Side-chain changes in a minibinder against a Brevundimonas TfoX/Sxy protein

The target was a TfoX/Sxy family protein, possibly a single domain of it, from an unclassified Brevundimonas. Its site combined a small strand surface with a neighboring helical face, offering both nonpolar and charged side chains.

Target sequence: MIFALLDDGVVWLKGDDALGEAFVAAGSRPFTFPTKDGRTMSMSYWTLPETALDDPEEAVAWARRSLEVAVKKASGKKPRPVT

The starting binder, 82 residues long: SMEVNLLAARKGDKYLAILAVPDPDKEKLERLEKKFEEFAKSVSNISMFSETVGGIGLIVLSNVTEKDLEKVREIVEEEASQ

Predicted starting complex, target first:
Amino acid sequence: MIFALLDDGVVWLKGDDALGEAFVAAGSRPFTFPTKDGRTMSMSYWTLPETALDDPEEAVAWARRSLEVAVKKASGKKPRPVT
Amino acid sequence: SMEVNLLAARKGDKYLAILAVPDPDKEKLERLEKKFEEFAKSVSNISMFSETVGGIGLIVLSNVTEKDLEKVREIVEEEASQ
């Protein structure tokens, strides 16, 4: 189960639509990348908010919400083939 | 023999160190938490918070210098190998 990523000194946390809105409200940015056909794709990850970088309790609070999302996605509530 | 994953978020010349311990041994995790509590007390300006969430142990340290990150890694290696 994966809920967090590290890329170039930036921590990204897994979310869903509702948690993603909370991330953006806190100043976070979604993880996006361009595709070769010119579109912009997004992953379900957002930066850890800047305020959390100075506050371990806030950082844990964000991680808790992210982990709850990751656990729900991994619980098998979406029965589909593993690829 | 306890897996500990370190994620270090950079802010200027300091870091927020996130330690994630999936499916932890309770006694080993408590020992690790105590070691980091002692470490944080020994270094000025480091704040620490820890919580076990959904079966994952989280230990977070703020305001960690790059030199202190080396010590964090040493502590993890020492305690995880027991």

All structures and outcomes described here came from computation, and no affinity was measured.

In the starting model, the binder's first strand met the target's strand region: Ala9 lay against target Val11, Arg10 hydrogen-bonded to the backbone of target Asp8 and Gly9, and Lys11 formed a salt bridge with target Asp54. On the second strand, Leu16 touched target Leu53 and Ile18 touched target Val11. Binder Ser47, Phe49, Val60 and Ser62 gathered around target Pro56, while binder Glu51 paired with target Arg64. Binder loop residues Val53 and Ile56 reached target Leu67.

Every substitution below was in the binder. Each step was compared with the baseline, the best design up to that point.

Step 1 combined p.Ala9Met with p.Arg10Tyr and ranked far worse. Met9 extended beyond target Val11 to Val10, Leu48 and Leu53. Tyr10 still touched target Gly9, but the hydrogen bonds to the target backbone disappeared. The extra nonpolar contact may have come at the cost of strand alignment, though either substitution could have been responsible.

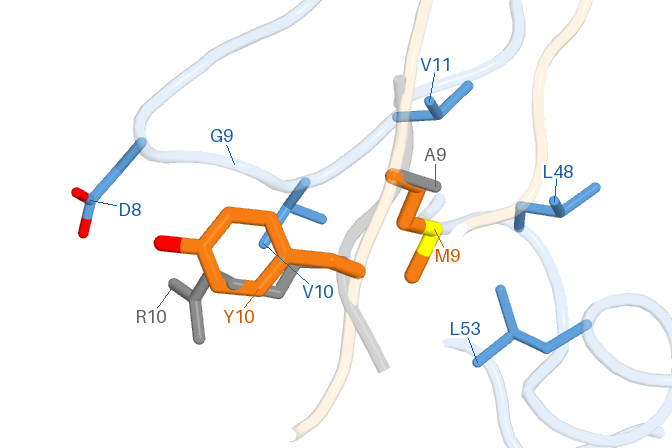
The substitutions p.Ala9Met and p.Arg10Tyr near target Asp8, Gly9, Val11 and Leu53, with old side chains gray, new ones orange and target residues blue. In every panel, a dashed line is a polar contact in that particular model; some don't hold up in repeat predictions, and the text doesn't count them.

In step 2, p.Leu7Thr and p.Leu58Met were strongly disfavored by the calculation. Both leucines had only grazed the target. Thr7 now rested on target Leu6 and Met58 on target Ala63, while binder Glu51 lost its contact with target Val60. These modest shifts did not explain so large a drop.

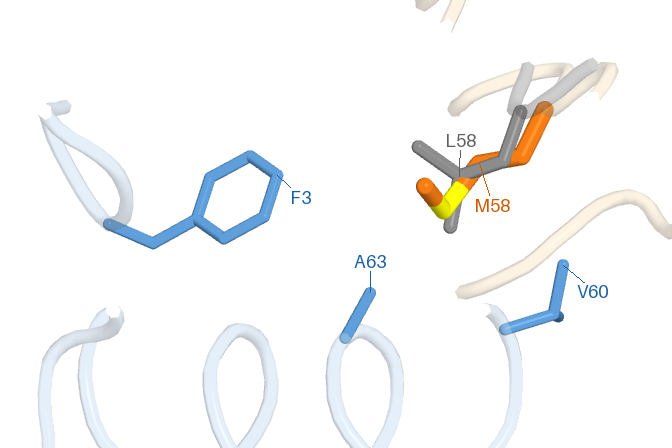
The p.Leu58Met substitution with target Phe3, Val60 and Ala63.

Step 3, p.Ala8Ile with p.Arg10Met, was much inferior by the score. Like the alanine, Ile8 made only glancing contact. Met10 kept the backbone-to-backbone hydrogen bond with target Gly9 but lost the bond to the Asp8 backbone. Methionine lacks arginine's charge and side-chain donors, which may have mattered, but its effect could not be separated from that of Ile8.

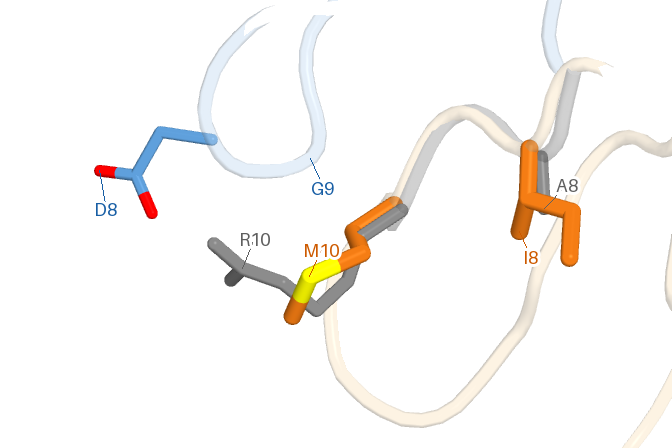
The substitutions p.Arg10Met and p.Ala8Ile beside target Asp8 and Gly9.

Step 4 introduced p.Ile18Leu and p.Ser62Phe, which together were predicted to impair binding. Leu18 only brushed target Val11, where isoleucine had sat firmly. Phe62, on the fourth strand, kept target Pro56 and added Ala59. Binder Leu7 gained contacts, but on the third strand Ser47, Phe49 and Glu51 lost target Pro56, Glu57 and Val60, respectively. The ring may have shifted the sheet against the helix, although Leu18 could also have contributed.

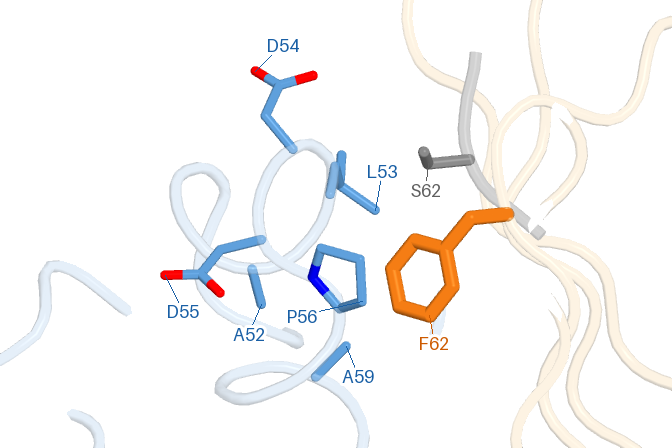
The p.Ser62Phe substitution with the target stretch from Ala52 to Pro56, and Ala59.

Step 5 tested p.Ala9Tyr alone, and it was predicted to be severely deleterious. The variant could not be placed on the target with confidence, so it had no reliable contacts to read. Since alanine's methyl group already reached target Val11, there was probably little room for a ring.

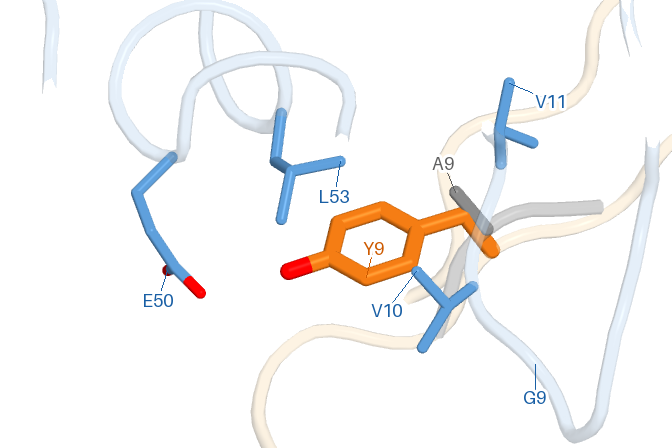
The p.Ala9Tyr variant laid onto the earlier design's pose, near target Gly9, Val10, Val11 and Leu53.

The pair in step 6, p.Ala9Leu and p.Leu16Phe, ranked far below the baseline. Again the binding mode was uncertain. Both substitutions added bulk to residues that had already touched the target, at Val11 and Leu53 respectively, so crowding at either position was a plausible cause.

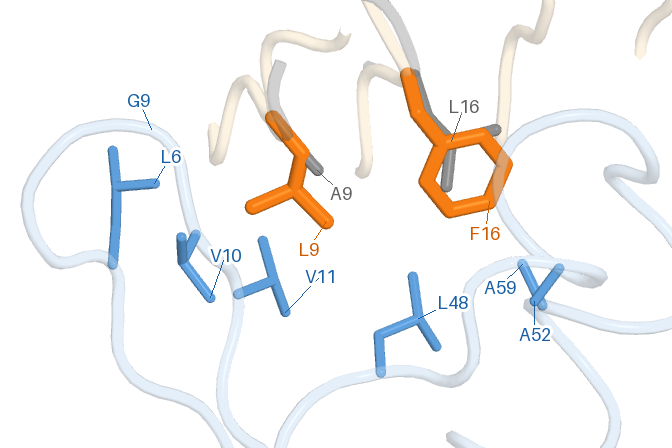
The p.Leu16Phe and p.Ala9Leu variant laid onto the earlier design's pose, near target Val11, Leu48, Ala52 and Ala59.

Step 7, p.Val53Pro, was superior by the score and became the baseline. Valine in this loop had touched target Arg64 and Leu67, and proline kept only Arg64. Elsewhere, binder Leu7 gained contact with target Ala4, and binder Ala20 with target Phe3. Proline restricts backbone rotation, so it may have held the loop in a shape that seated the whole binder better.

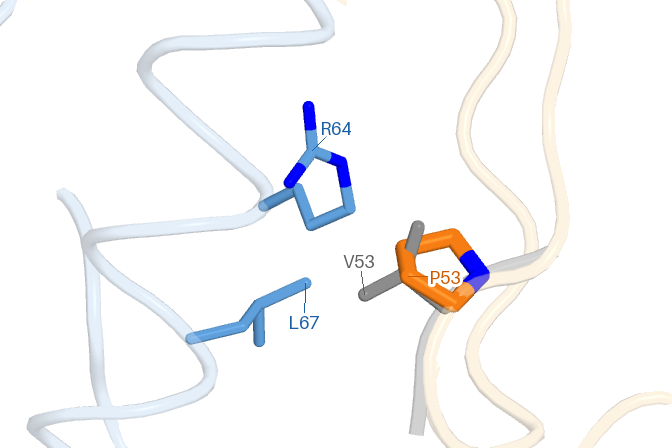
The p.Val53Pro substitution beside target Arg64 and Leu67.

In step 8, p.Leu16Arg was predicted to impair binding greatly. No dependable arrangement of the complex emerged. Leu16 had made a nonpolar contact with target Leu53, and a long, charged side chain was probably hard to fit and keep hydrated there.

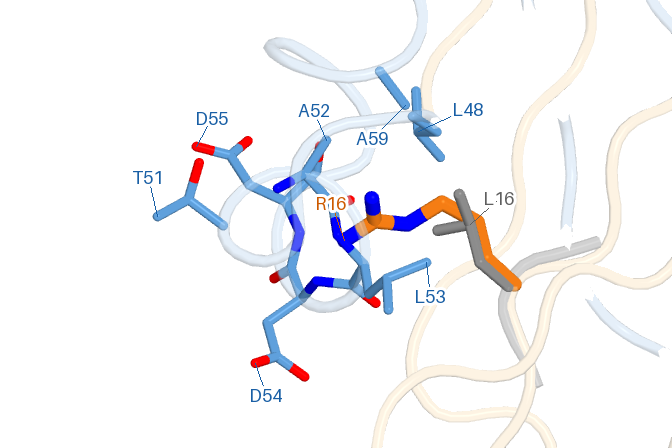
The p.Leu16Arg variant laid onto the earlier design's pose, near target Leu48, Leu53, Asp54 and Ala59.

Step 9 paired p.Ala8Leu with p.Ala9Ile, and the calculation heavily disfavored the result. Its position on the target was unresolved. Ala8 had been peripheral, whereas Ala9 had faced target Val11. Methionine, tyrosine, leucine and isoleucine at position 9 had now all accompanied large losses, suggesting a tight space, though only tyrosine had been tested alone.

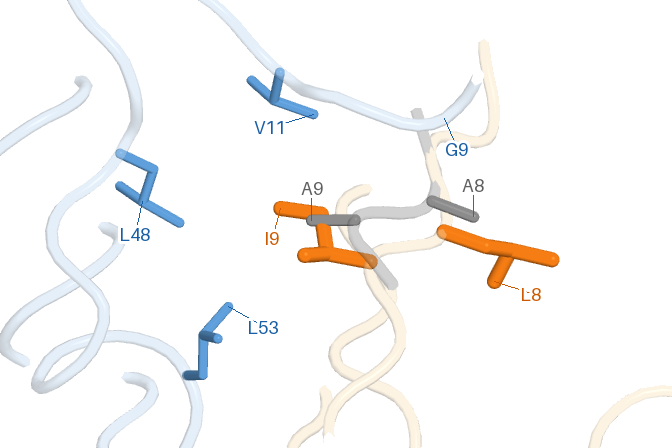
The substitutions p.Ala9Ile and p.Ala8Leu with target Gly9, Val11, Leu48 and Leu53.

Step 10, p.Ala20Gln, was predicted to be neutral, and the baseline stood. Glutamine on the second strand touched target Phe3 as alanine had, and binder Pro53 picked up target Leu67. The position apparently had room for a longer polar side chain, but the amide found no hydrogen-bond partner on the target.

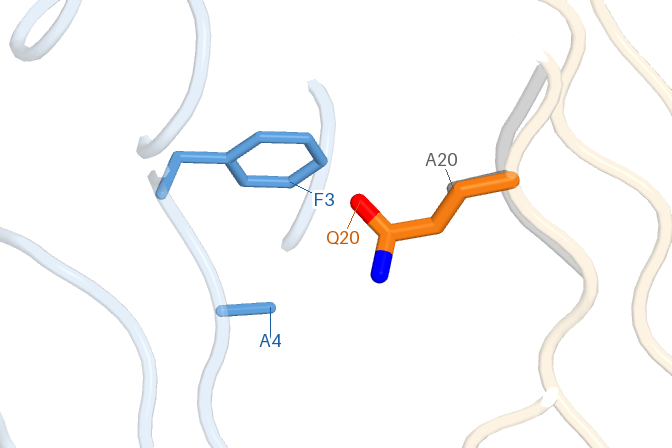
The p.Ala20Gln substitution next to target Phe3 and Ala4.

With p.Pro53Asp and p.Leu58Tyr, step 11 was far inferior by the score. The model gave no trustworthy placement, so there was no evidence that aspartate could pair with nearby target Arg64. Removing proline may have loosened the loop, or tyrosine may have been too large where Leu58 had skimmed target Phe3, Val60, Ala63 and Arg64.

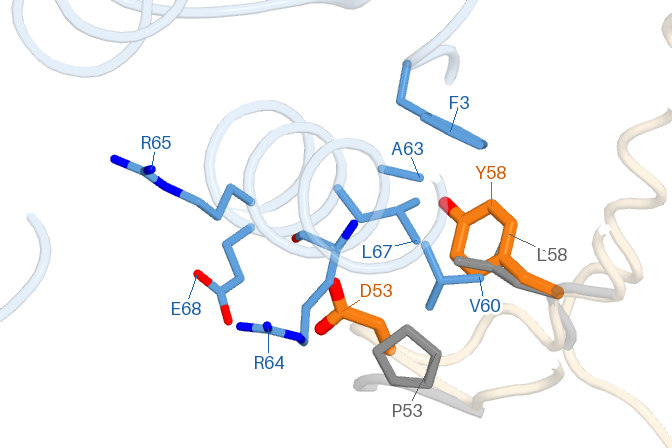
The p.Leu58Tyr and p.Pro53Asp variant laid onto the earlier design's pose, near target Phe3, Val60, Ala63 and Arg64.

Step 12 made the single substitution p.Ser62Tyr, which ranked much worse. Tyrosine kept target Pro56 and reached Asp54, and binder Leu7 and Leu58 gained contacts. However, binder Ser47 and Val60 both came away from target Pro56, and binder Ile18 left target Val11. The ring seemed to act as a wedge, making contact itself while displacing its neighbors.

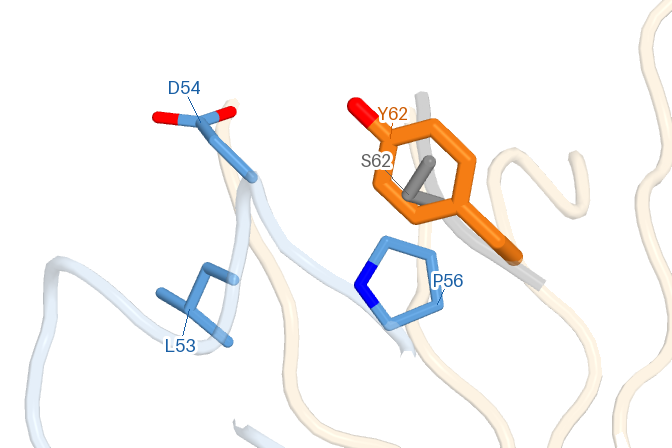
The p.Ser62Tyr substitution with target Leu53, Asp54 and Pro56.

For step 13, p.Ser62Trp was predicted to be strongly deleterious. Tryptophan also touched target Asp54 and Pro56, and binder Ile18, Ser47 and Val60 lost the same contacts as with tyrosine. New contacts, including binder Leu16 with target Ala59, did not compensate. Every aromatic variant at position 62 had pulled Ser47 off target Pro56, which pointed to size as the problem.

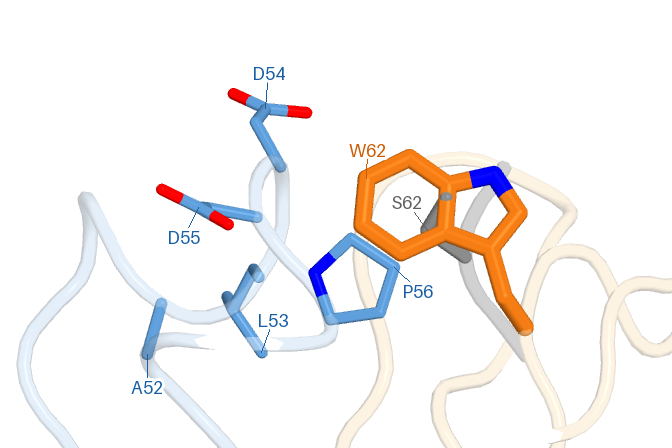
The p.Ser62Trp substitution with the target stretch from Ala52 to Pro56.

Step 14 combined p.Gly54Leu with p.Ser62Ala and was predicted to improve binding, so both were carried forward alongside Pro53. Glycine in the loop had made no consistent contact, whereas Leu54 lay against target Leu67 and Glu68. Ala62 preserved the contact with target Pro56, and its methyl group plausibly suited that nonpolar ring. The gain could have come from either substitution or both. It came even though binder Arg10 lost its hydrogen bond to target Asp8, so that bond appeared dispensable.

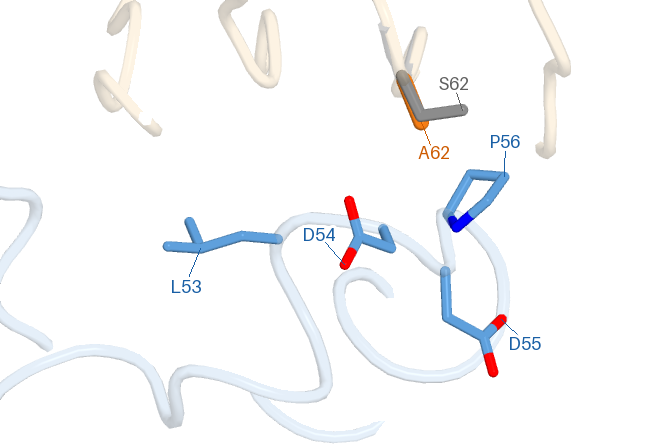
The p.Ser62Ala substitution beside target Leu53, Asp54, Asp55 and Pro56.

In step 15, p.Phe49Lys ranked about level with the new baseline and was not kept. Lysine touched the same target residues as phenylalanine, Pro56, Glu57 and Val60, presumably using its hydrocarbon stem, but formed no salt bridge with Glu57. Binder Leu58 gained target Val60, while binder Ile18 lost target Val11 and binder Leu54 lost target Leu67.

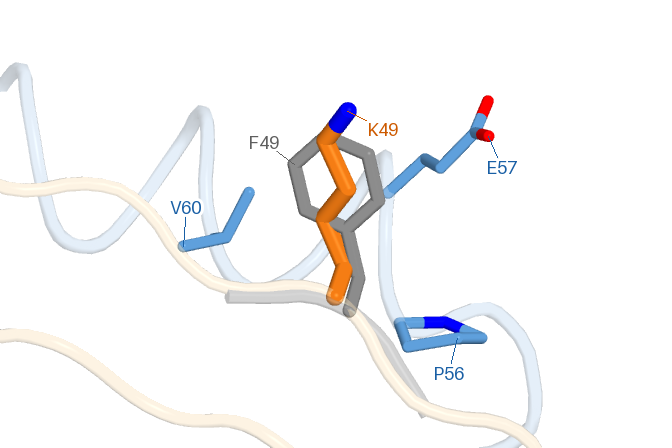
The p.Phe49Lys substitution over target Pro56, Glu57 and Val60.

Step 16 tried p.Phe49Lys together with p.Val60Ala, and the calculation neither favored nor disfavored the pair. Lys49 behaved as before, with the same losses at binder Ile18 and Leu54. Binder Ala60 still touched target Pro56 but no longer reached target Val60. At least alongside Lys49, that contact seemed expendable.

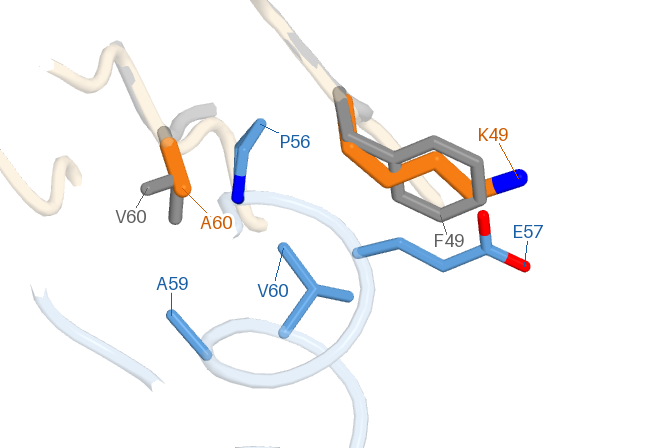
The substitutions p.Phe49Lys and p.Val60Ala with target Pro56, Glu57, Ala59 and Val60.

The substitutions of step 17, p.Leu7Trp and p.Met48Trp, were equivalent to the baseline by the score and were dropped. Leu7 had touched target Leu5 and Leu6, and Trp7 added Phe3 and Ala4, with a hydrogen bond to the Ala4 backbone. Trp48, like methionine, scarcely reached target Pro56. Binder Arg10 regained its bond to target Asp8, and binder Leu54 lost target Leu67. There was evidently room for bulk, but the richer contacts brought no net predicted gain.

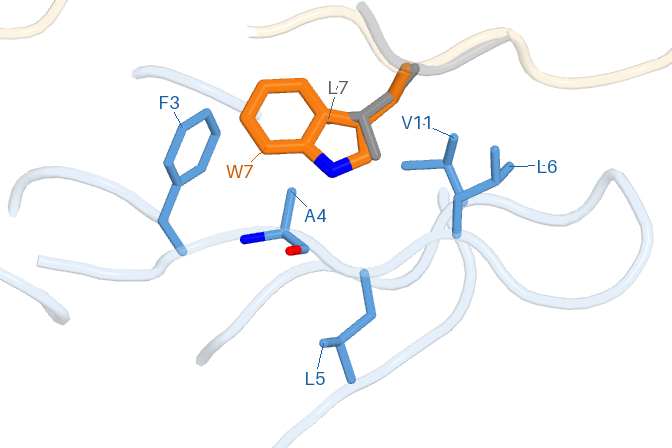
The p.Leu7Trp substitution with target Phe3, Ala4, Leu5, Leu6 and Val11.

Step 18, p.Met48Val with p.Ile56Val, left predicted binding essentially unchanged and was not adopted. Val48 remained at the fringe of target Pro56, and Val56 held the loop's contact with target Leu67. A slightly shorter branched side chain appeared sufficient there.

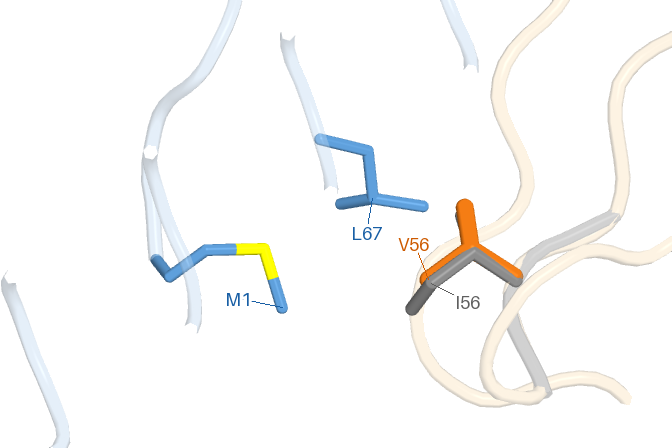
The p.Ile56Val substitution near target Met1 and Leu67.

In step 19, p.Leu16Thr and p.Phe49Tyr were predicted to be neutral, leaving the baseline in place. Thr16 kept contact with target Leu53 and added a hydrogen bond to its backbone. Tyr49 covered target Pro56, Glu57 and Val60 as phenylalanine had. Set against arginine, threonine suggested that position 16 could accept polarity if the side chain was compact and had a bonding partner.

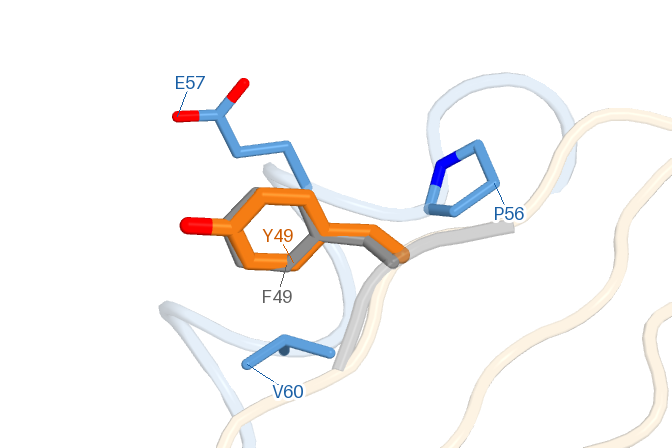
The p.Phe49Tyr substitution over target Pro56, Glu57 and Val60.

The best design overall was that of step 14, carrying p.Val53Pro, p.Gly54Leu and p.Ser62Ala. It ranked better than the start, and its interface was predicted with confidence.

Final sequence: SMEVNLLAARKGDKYLAILAVPDPDKEKLERLEKKFEEFAKSVSNISMFSETPLGIGLIVLANVTEKDLEKVREIVEEEASQ

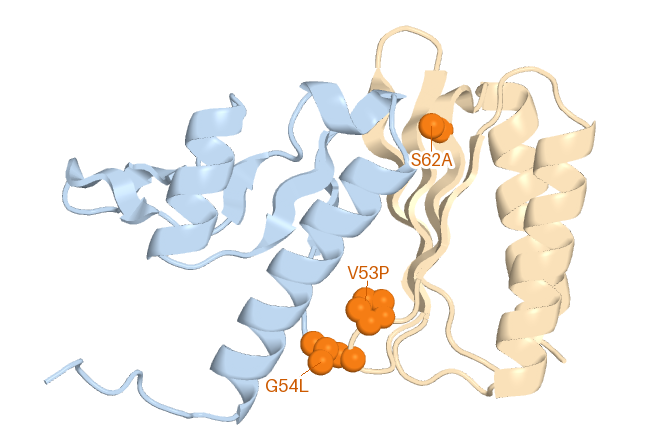
The whole final complex, with the target pale blue, the binder pale orange and the side chains that differ from the start as orange spheres.

The predictions favored a binder that stayed small where it approached the target most closely: alanine at position 9 against target Val11, and alanine or serine at position 62 against target Pro56. Around these, the best model kept Arg10 backbone-paired with target Gly9, Ile18 on target Val11 and Leu16 on target Leu53. Its salt bridges joined Lys11 to target Asp54 and Glu51 to target Arg64, though neither was tested by substitution.

Along the target helix, the calculation favored proline at binder position 53 beside target Arg64 and, in combination with Ala62, leucine at 54 against target Leu67 and Glu68. Isoleucine or valine served at binder position 56. Position 49 accepted phenylalanine, tyrosine or lysine, each long enough to span target Pro56, Glu57 and Val60, and positions 20 and 48 were also tolerant.

The clearest things to avoid, by these predictions, were bulk at binder position 9, aromatic rings at 62 and arginine at 16. Replacing Arg10 or Leu58 also accompanied large losses, but only in paired substitutions. Extra contacts from a larger side chain were a poor guide to rank, especially when neighboring residues lost their own.